Student: The target is aspartate 1-decarboxylase. All structures and binding outcomes here are computed, not measured.

Target sequence: MMRTMLKSKIHGATVTECNLHYNGSITIDEMLLKASDILPFEKVHVVNLNNGARMETYVIEGKKNSGVIGMNGGMARWGYVGDKVLIISYAQIEEEKLKSYQPKVILVDEKNKLIDKWSR

Starting binder: DPVLARIDSSDFTPERRRRLRAGYEALRAEADGPGAAAEVESFASDTLDYQERTGYPARRRRR

Structure prediction before any mutation:
Amino acid sequence: MMRTMLKSKIHGATVTECNLHYNGSITIDEMLLKASDILPFEKVHVVNLNNGARMETYVIEGKKNSGVIGMNGGMARWGYVGDKVLIISYAQIEEEKLKSYQPKVILVDEKNKLIDKWSR
Amino acid sequence: DPVLARIDSSDFTPERRRRLRAGYEALRAEADGPGAAAEVESFASDTLDYQERTGYPARRRRR
């Protein structure tokens, strides 16, 4: 039996760009993607903590170490620069593999720099 | 596959090419049938076009 489990989470990221003139997506600093095990084109859920919006979109890799979090296209209508977001992805995990399963959860500071991995 | 050829011929770093390839292949593997495959290819191509235009450009090594 397969269960849908949290795979990746970027907690507390701050939106740095809103680009209405682009296809709906979220641009995320490459270093944050690597730390959270999120690939380019991966589908993620974005929760805007400032206004409560929750949306699905795909990921575009942003410049390494830039701290970029860009809300593109239709995403740009659901947030402003400075808003806090959660970026979440899920995976289907075989139930017998759950006891060895650990999601990749990262925390970032107000400049979107990786804080030590305090979560599992 | 034209998207894979584009990624492989880019001047992205080897690490970025591997991540782009892995993400695209995963997305492509979920496509069921030739219509869905064409949609995935178009989507990925548009994404690469956008990145080139808007400030995460492919950079060719000069040396």

Does the binder mutant Arg16Lys + Leu20Phe + Phe43Ile + Thr54Arg bind better or worse than the start?

Tutor: Better; predicted binding improves. In binder helix 2, Lys16 keeps the salt bridge to target Glu61 and adds a hydrogen bond to its backbone. Phe20 touches target Phe41, as leucine does, but no longer Pro40. In helix 3, Ile43 still covers target Phe41 and Tyr58, while Arg54 pairs with target Glu17, where the short, neutral threonine has no steady partner. Binder Tyr50 also gains a hydrogen bond to target Asn19, and Ala44 loses its packing with Phe41. The new polar contacts may explain the gain, though no mutation is isolated. This candidate becomes the parent sequence.

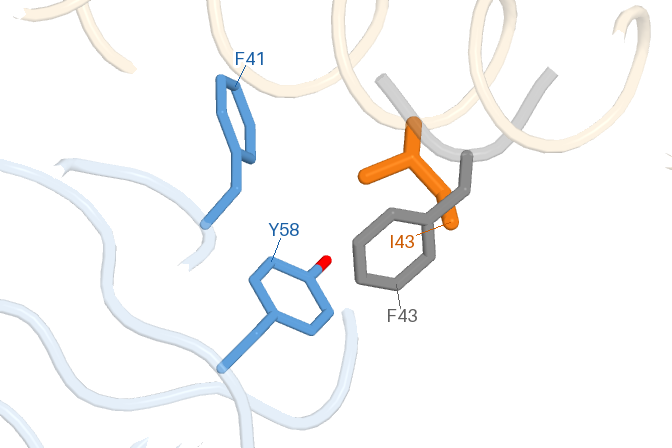
Phe43Ile beside target Phe41 and Tyr58, with the old side chain gray, the new one orange and target residues blue. These views use one predicted model apiece and draw its polar contacts as dashes; only those that persist from model to model count as bonds in the text.

Student: Does binding rise after Arg19Tyr + Asp46Ile?

Tutor: No, it is predicted to fall steeply, and the candidate cannot be placed reliably on the target. In the parent, Arg19 lies against target Leu33, Lys34 and Pro40, hydrogen-bonds to the Ile38 backbone and pairs with Glu61. Tyrosine lacks the charge for that pairing. Binder Asp46, which makes a backbone hydrogen bond with target Tyr22, may matter too.

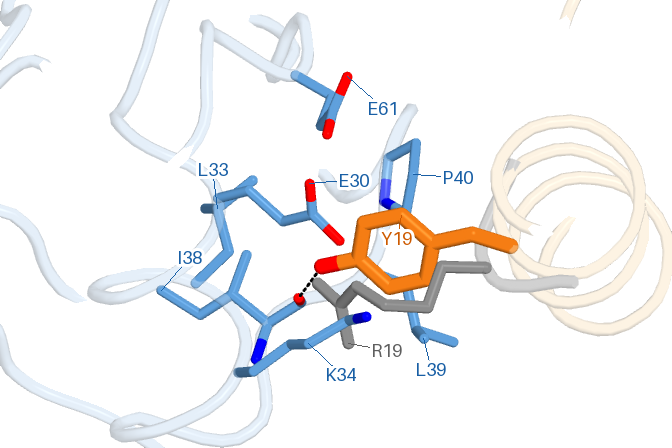
Arg19Tyr near target Lys34, Ile38, Pro40 and Glu61.

Student: In what direction, if any, would Glu15Ile + Lys16Val + Phe20Met + Asp46Glu move binding?

Tutor: Sharply downward in the prediction, with no dependable bound structure. Valine cannot reproduce Lys16's salt bridge to target Glu61, which is a plausible cost. However, the binder residues meeting target Lys34, Phe41 and Tyr22 also change, so the blame is unsettled.

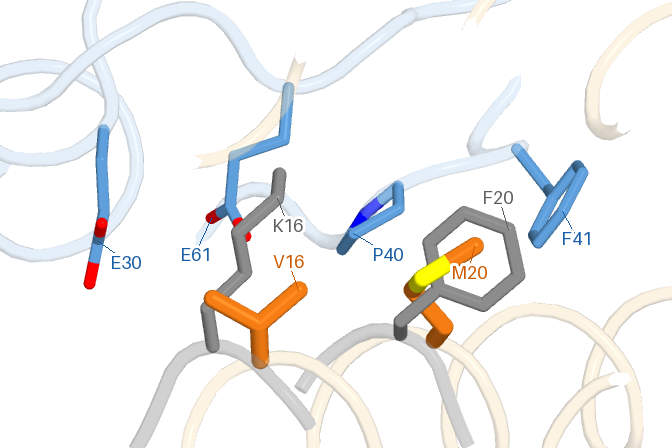
Phe20Met and Lys16Val with target Glu30, Pro40, Phe41 and Glu61.

Student: I'm considering Lys16Ile + Glu30Arg. Is it better or worse than the parent sequence?

Tutor: Far worse; computed binding drops and the binder's placement is uncertain. The binder's own Glu30 has no steady target contact, so the likelier cause is swapping Lys16's positive charge for a hydrocarbon beside target Glu61.

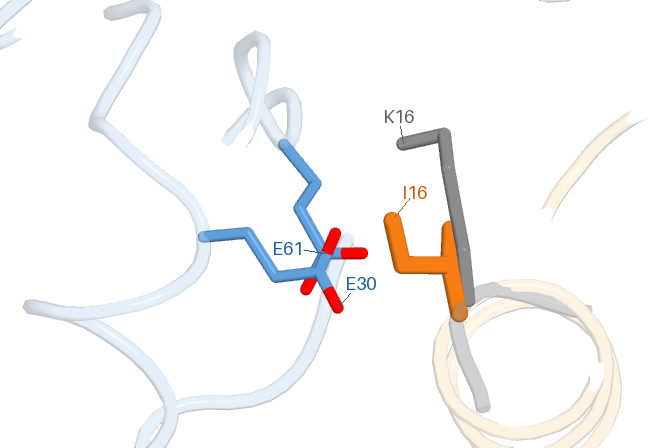
Lys16Ile overlaid on the parent's pose, near target Glu30 and Glu61.

Student: Tell me whether binding rises with Arg19Ser + Tyr24Gly.

Tutor: No, modelled binding falls a long way, and no convincing complex emerges. Serine is probably too short to replace Arg19's links to target Ile38 and Glu61. Glycine removes a ring that rests on target Phe41, and its flexibility may also loosen helix 2.

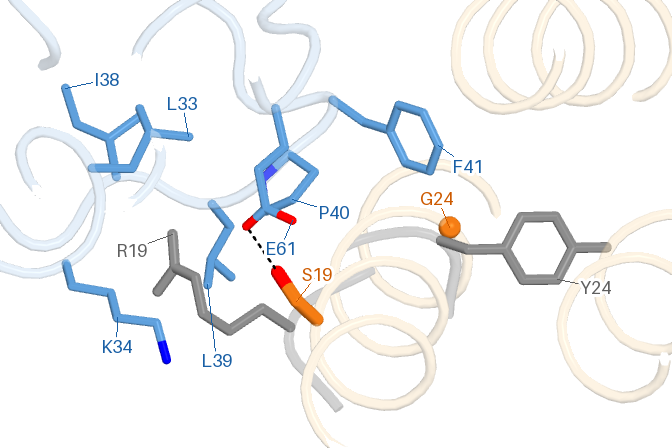
Arg19Ser and Tyr24Gly with target Ile38, Pro40, Phe41 and Glu61.

Student: Which way, if any, does Ala38Arg + Gln51Met move binding?

Tutor: Upward, by a large predicted margin. In helix 3, Met51 gives up glutamine's hydrogen bond to the target Glu61 backbone but stays against Ile60, which plausibly suits a nonpolar neighbor. Binder Lys16 gains a salt bridge to target Glu30 and shifts its backbone partner from Glu61 to Gly62, while binder Tyr56 now touches target Thr27. Binder position 38 has no steady contact before or after, although an indirect contribution is possible. Both mutations enter the parent sequence.

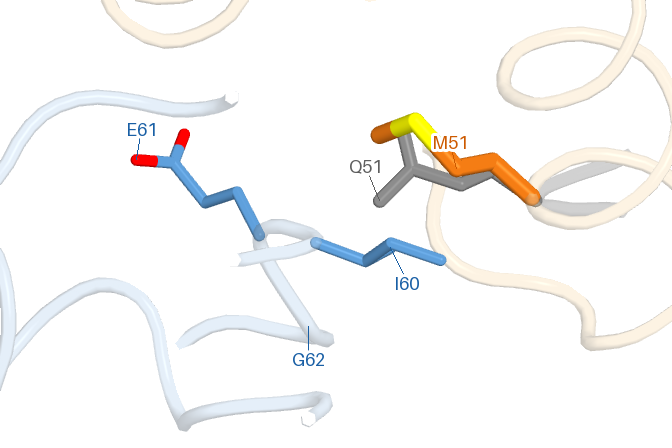
Gln51Met beside target Ile60, Glu61 and Gly62.

Student: Would Lys16Arg + Ile43Phe + Met51Gln + Arg54Glu bind better or worse?

Tutor: Much worse, by prediction, with no trustworthy binding mode. Three mutations restore starting residues at binder positions facing target Glu30 and Glu61, Phe41, and Ile60. The fourth puts a negative charge where Arg54 pairs with target Glu17. Repulsion there is plausible, but cannot be separated from the reversions.

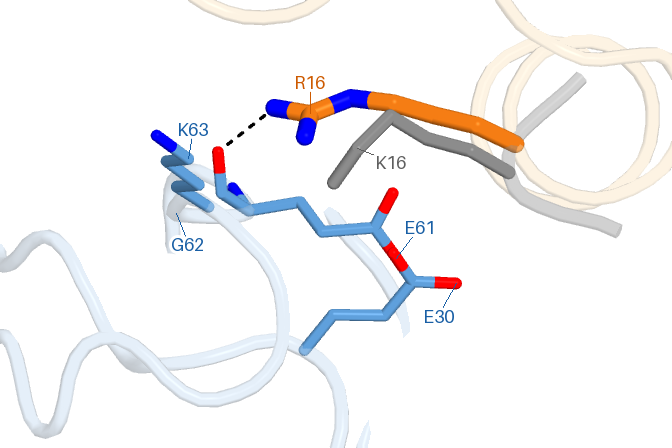
Lys16Arg with target Glu30, Glu61, Gly62 and Lys63.

Student: Does Thr13Glu + Ser42Arg raise binding?

Tutor: No, computed binding falls. Neither binder position, 13 in a loop or 42 in helix 3, holds a steady target contact before or after. Elsewhere, binder Lys16 loses its hydrogen bond to target Gly62 and Glu15 its packing with Lys34, while binder Phe20 and Ala44 gain packing. These mixed changes do not clearly explain the drop.

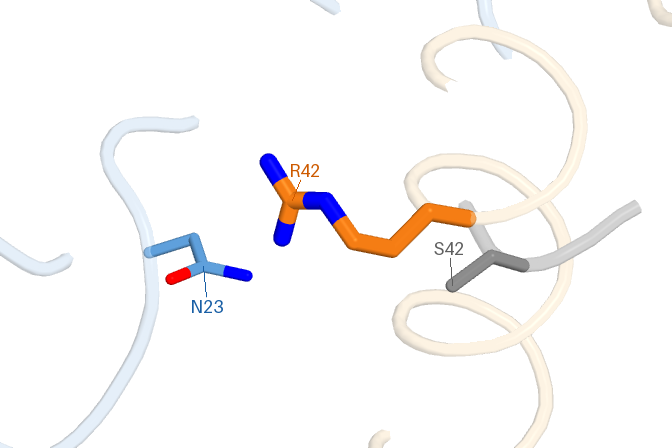
Ser42Arg near target Asn23.

Student: Where does Ala37Arg + Tyr56Trp take binding?

Tutor: Predicted binding stays about where it is. In the binder's loop after helix 3, Trp56 rests on target Thr27, Gly62 and Lys63 as tyrosine does, but loses Ile60. Binder position 37 has no steady partner either way. Binder Phe20 gains packing while Lys16 loses its bond to target Gly62. Either ring seems acceptable at 56, and the parent sequence is unchanged.

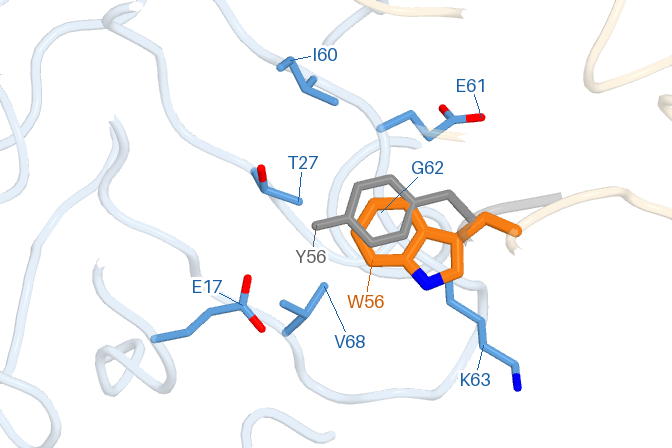
Tyr56Trp among target Thr27, Ile60, Gly62 and Lys63.

Student: Should I expect better or worse binding from Arg19Gln + Ile43Thr + Asp46Ala + Tyr50Leu?

Tutor: Expect far worse; the prediction finds no reliable fit. Glutamine removes the charge that Arg19 offers target Glu61, and threonine offers target Phe41 less nonpolar surface. Binder Tyr50 lies against target Tyr22, Ile60 and Asn72 and hydrogen-bonds to Asn19 and Asn72, bonds a leucine side chain cannot make. Any of these losses, or the change at 46, could contribute.

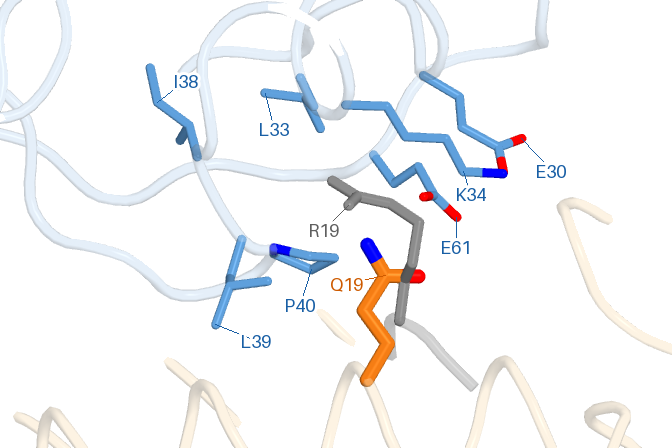
Arg19Gln near target Lys34, Ile38, Pro40 and Glu61.

Student: Does binding go up with Glu15Met + Ala44Gln + Asp46Ser + Arg61Ala?

Tutor: No, it falls heavily in the model, leaving the complex unresolved. Methionine cannot keep Glu15's salt bridge to target Lys34. Binder Ala44 only grazes target Phe41, so glutamine might crowd that spot. Binder Asp46 bonds to target Tyr22, and Arg61 has no steady contact. No single cause stands out.

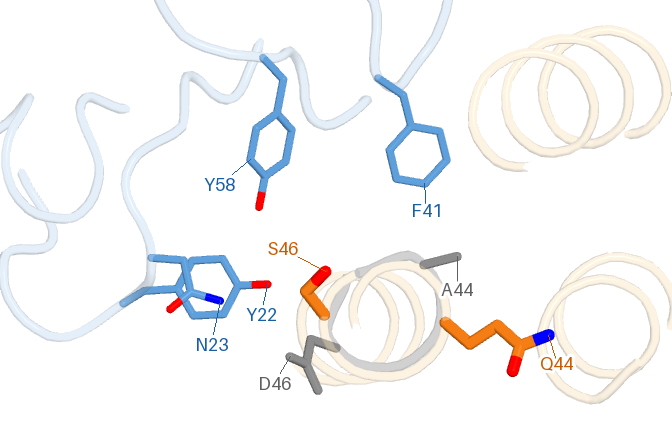
Asp46Ser and Ala44Gln overlaid on the parent's pose, with target Tyr22, Asn23, Phe41 and Tyr58.

Student: In what direction would Tyr24Thr + Arg54Ile shift binding?

Tutor: Steeply downward, as computed, with no settled position on the target. Threonine removes the Tyr24 ring from target Phe41, and isoleucine cannot pair with target Glu17 as Arg54 does. Either loss could be responsible.

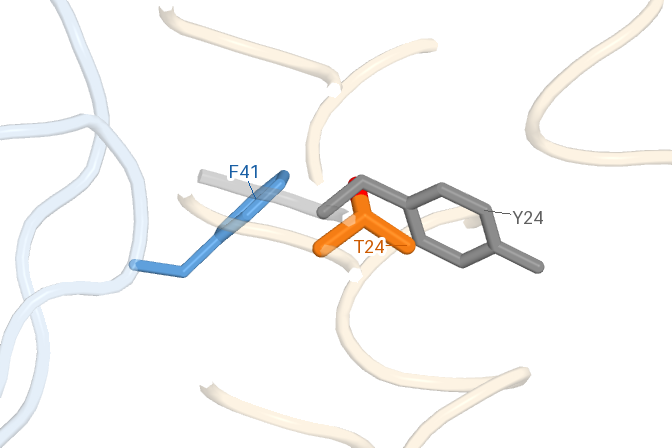
Tyr24Thr beside target Phe41.

Student: Is Glu15Trp + Ala44Leu a better or worse candidate than the parent?

Tutor: Far worse in predicted binding, and its bound arrangement is unclear. Tryptophan removes the charge paired with target Lys34, and leucine adds bulk near target Phe41. Crowding at binder position 44 would fit the glutamine result too, but both candidates also alter Glu15.

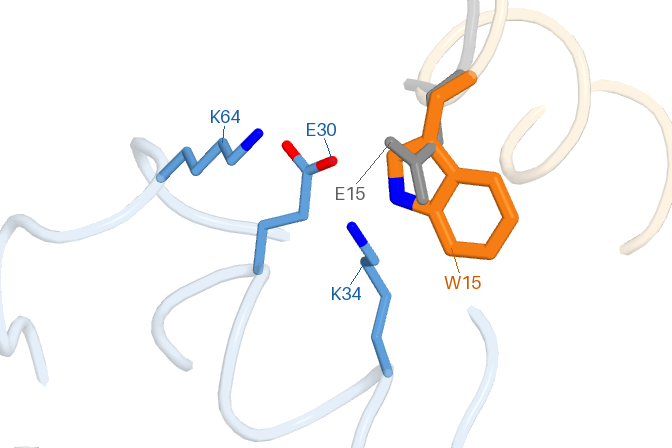
Glu15Trp overlaid on the parent's pose, near target Glu30, Lys34 and Lys64.

Student: Does binding rise after Lys16Arg + Ile43Phe?

Tutor: No, it is predicted to fall sharply. Yet Arg16 keeps lysine's links to target Glu30, Glu61 and Gly62, and Phe43 touches target Tyr58 as well as Phe41. Only binder Arg19's packing against target Glu61 disappears. The contacts do not explain so large a drop, which shows that keeping the same partners is no guarantee.

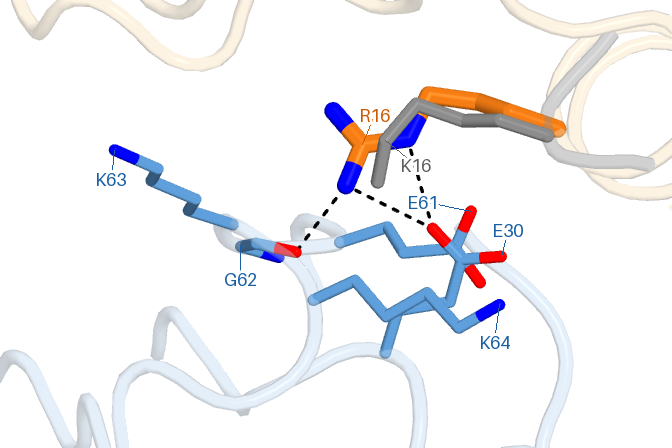
Lys16Arg among target Glu30, Glu61, Gly62, Lys63 and Lys64.

Student: Which way, if any, would Thr13Glu + Tyr56Trp move binding?

Tutor: Upward, according to the prediction. Glu13 forms a salt bridge to target Lys64, where threonine has no steady contact. Trp56 keeps target Thr27, Gly62 and Lys63 but loses Ile60. Binder Glu15 loses its contacts with target Lys34, along with an unfavorable approach to target Glu30. The new bridge may help, but it is absent when Glu13 accompanies Ser42Arg, and neither mutation's earlier pairing improves on the parent, so context seems to matter. Both join the parent sequence.

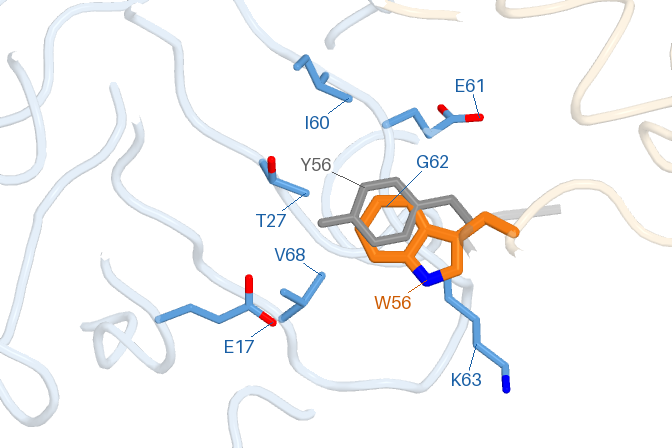
Tyr56Trp with target Thr27, Ile60, Gly62 and Lys63.

Student: Does Arg19Lys + Tyr50Phe bind better or worse?

Tutor: Much worse; modelled binding drops and no credible complex forms. Lysine keeps the charge but lacks arginine's broad, branched tip, which may be needed to engage target Ile38 and Glu61 together. Phenylalanine lacks the hydroxyl of Tyr50, which in this parent hydrogen-bonds to target Thr27. Either mutation could account for the loss.

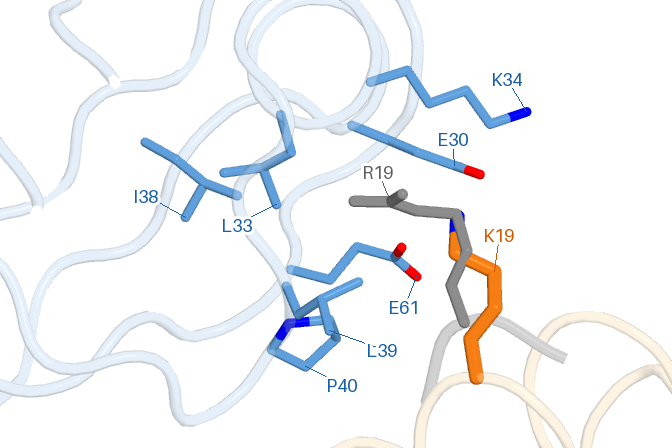
Arg19Lys near target Lys34, Ile38, Pro40 and Glu61.

Student: Which candidate is best overall?

Tutor: The one carrying Thr13Glu + Arg16Lys + Leu20Phe + Ala38Arg + Phe43Ile + Gln51Met + Thr54Arg + Tyr56Trp. It is predicted to bind far better than the start, with a confidently modelled interface.

Final binder: DPVLARIDSSDFEPEKRRRFRAGYEALRAEADGPGAAREVESIASDTLDYMERRGWPARRRRR

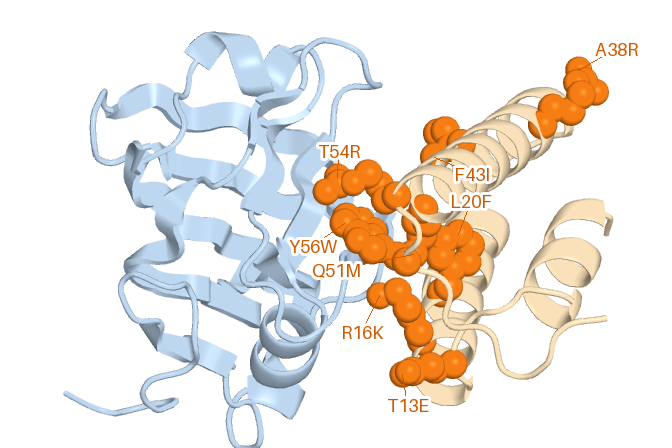
The whole final complex, with the target pale blue, the binder pale orange and side chains that differ from the start as orange spheres.

Student: What does this target want from a binder?

Tutor: The predictions favor a nonpolar center bordered by matched charges. Binder Phe20, Tyr24, Leu27, Ile43 and Thr47 surround target Phe41, while Thr47, Tyr50 and Met51 cover target Ile60. Binder Asp46 and Tyr50 meet target Tyr22, and an aromatic ring at 56 lies over target Thr27, Gly62 and Lys63.

Around this center, they favor lysine at 16 for target Glu30 and Glu61, arginine at 19 for Glu61 and the Ile38 backbone, arginine at 54 for Glu17 and, depending on context, glutamate at 13 for Lys64.

They disfavor candidates that replace binder Arg19, Asp46 or Tyr50, shrink Tyr24, remove the positive charge at 16 or 54, enlarge Ala44 while changing Glu15, or restore Arg16 and Phe43 together. Because every candidate combines mutations, each preference at a single position remains an inference.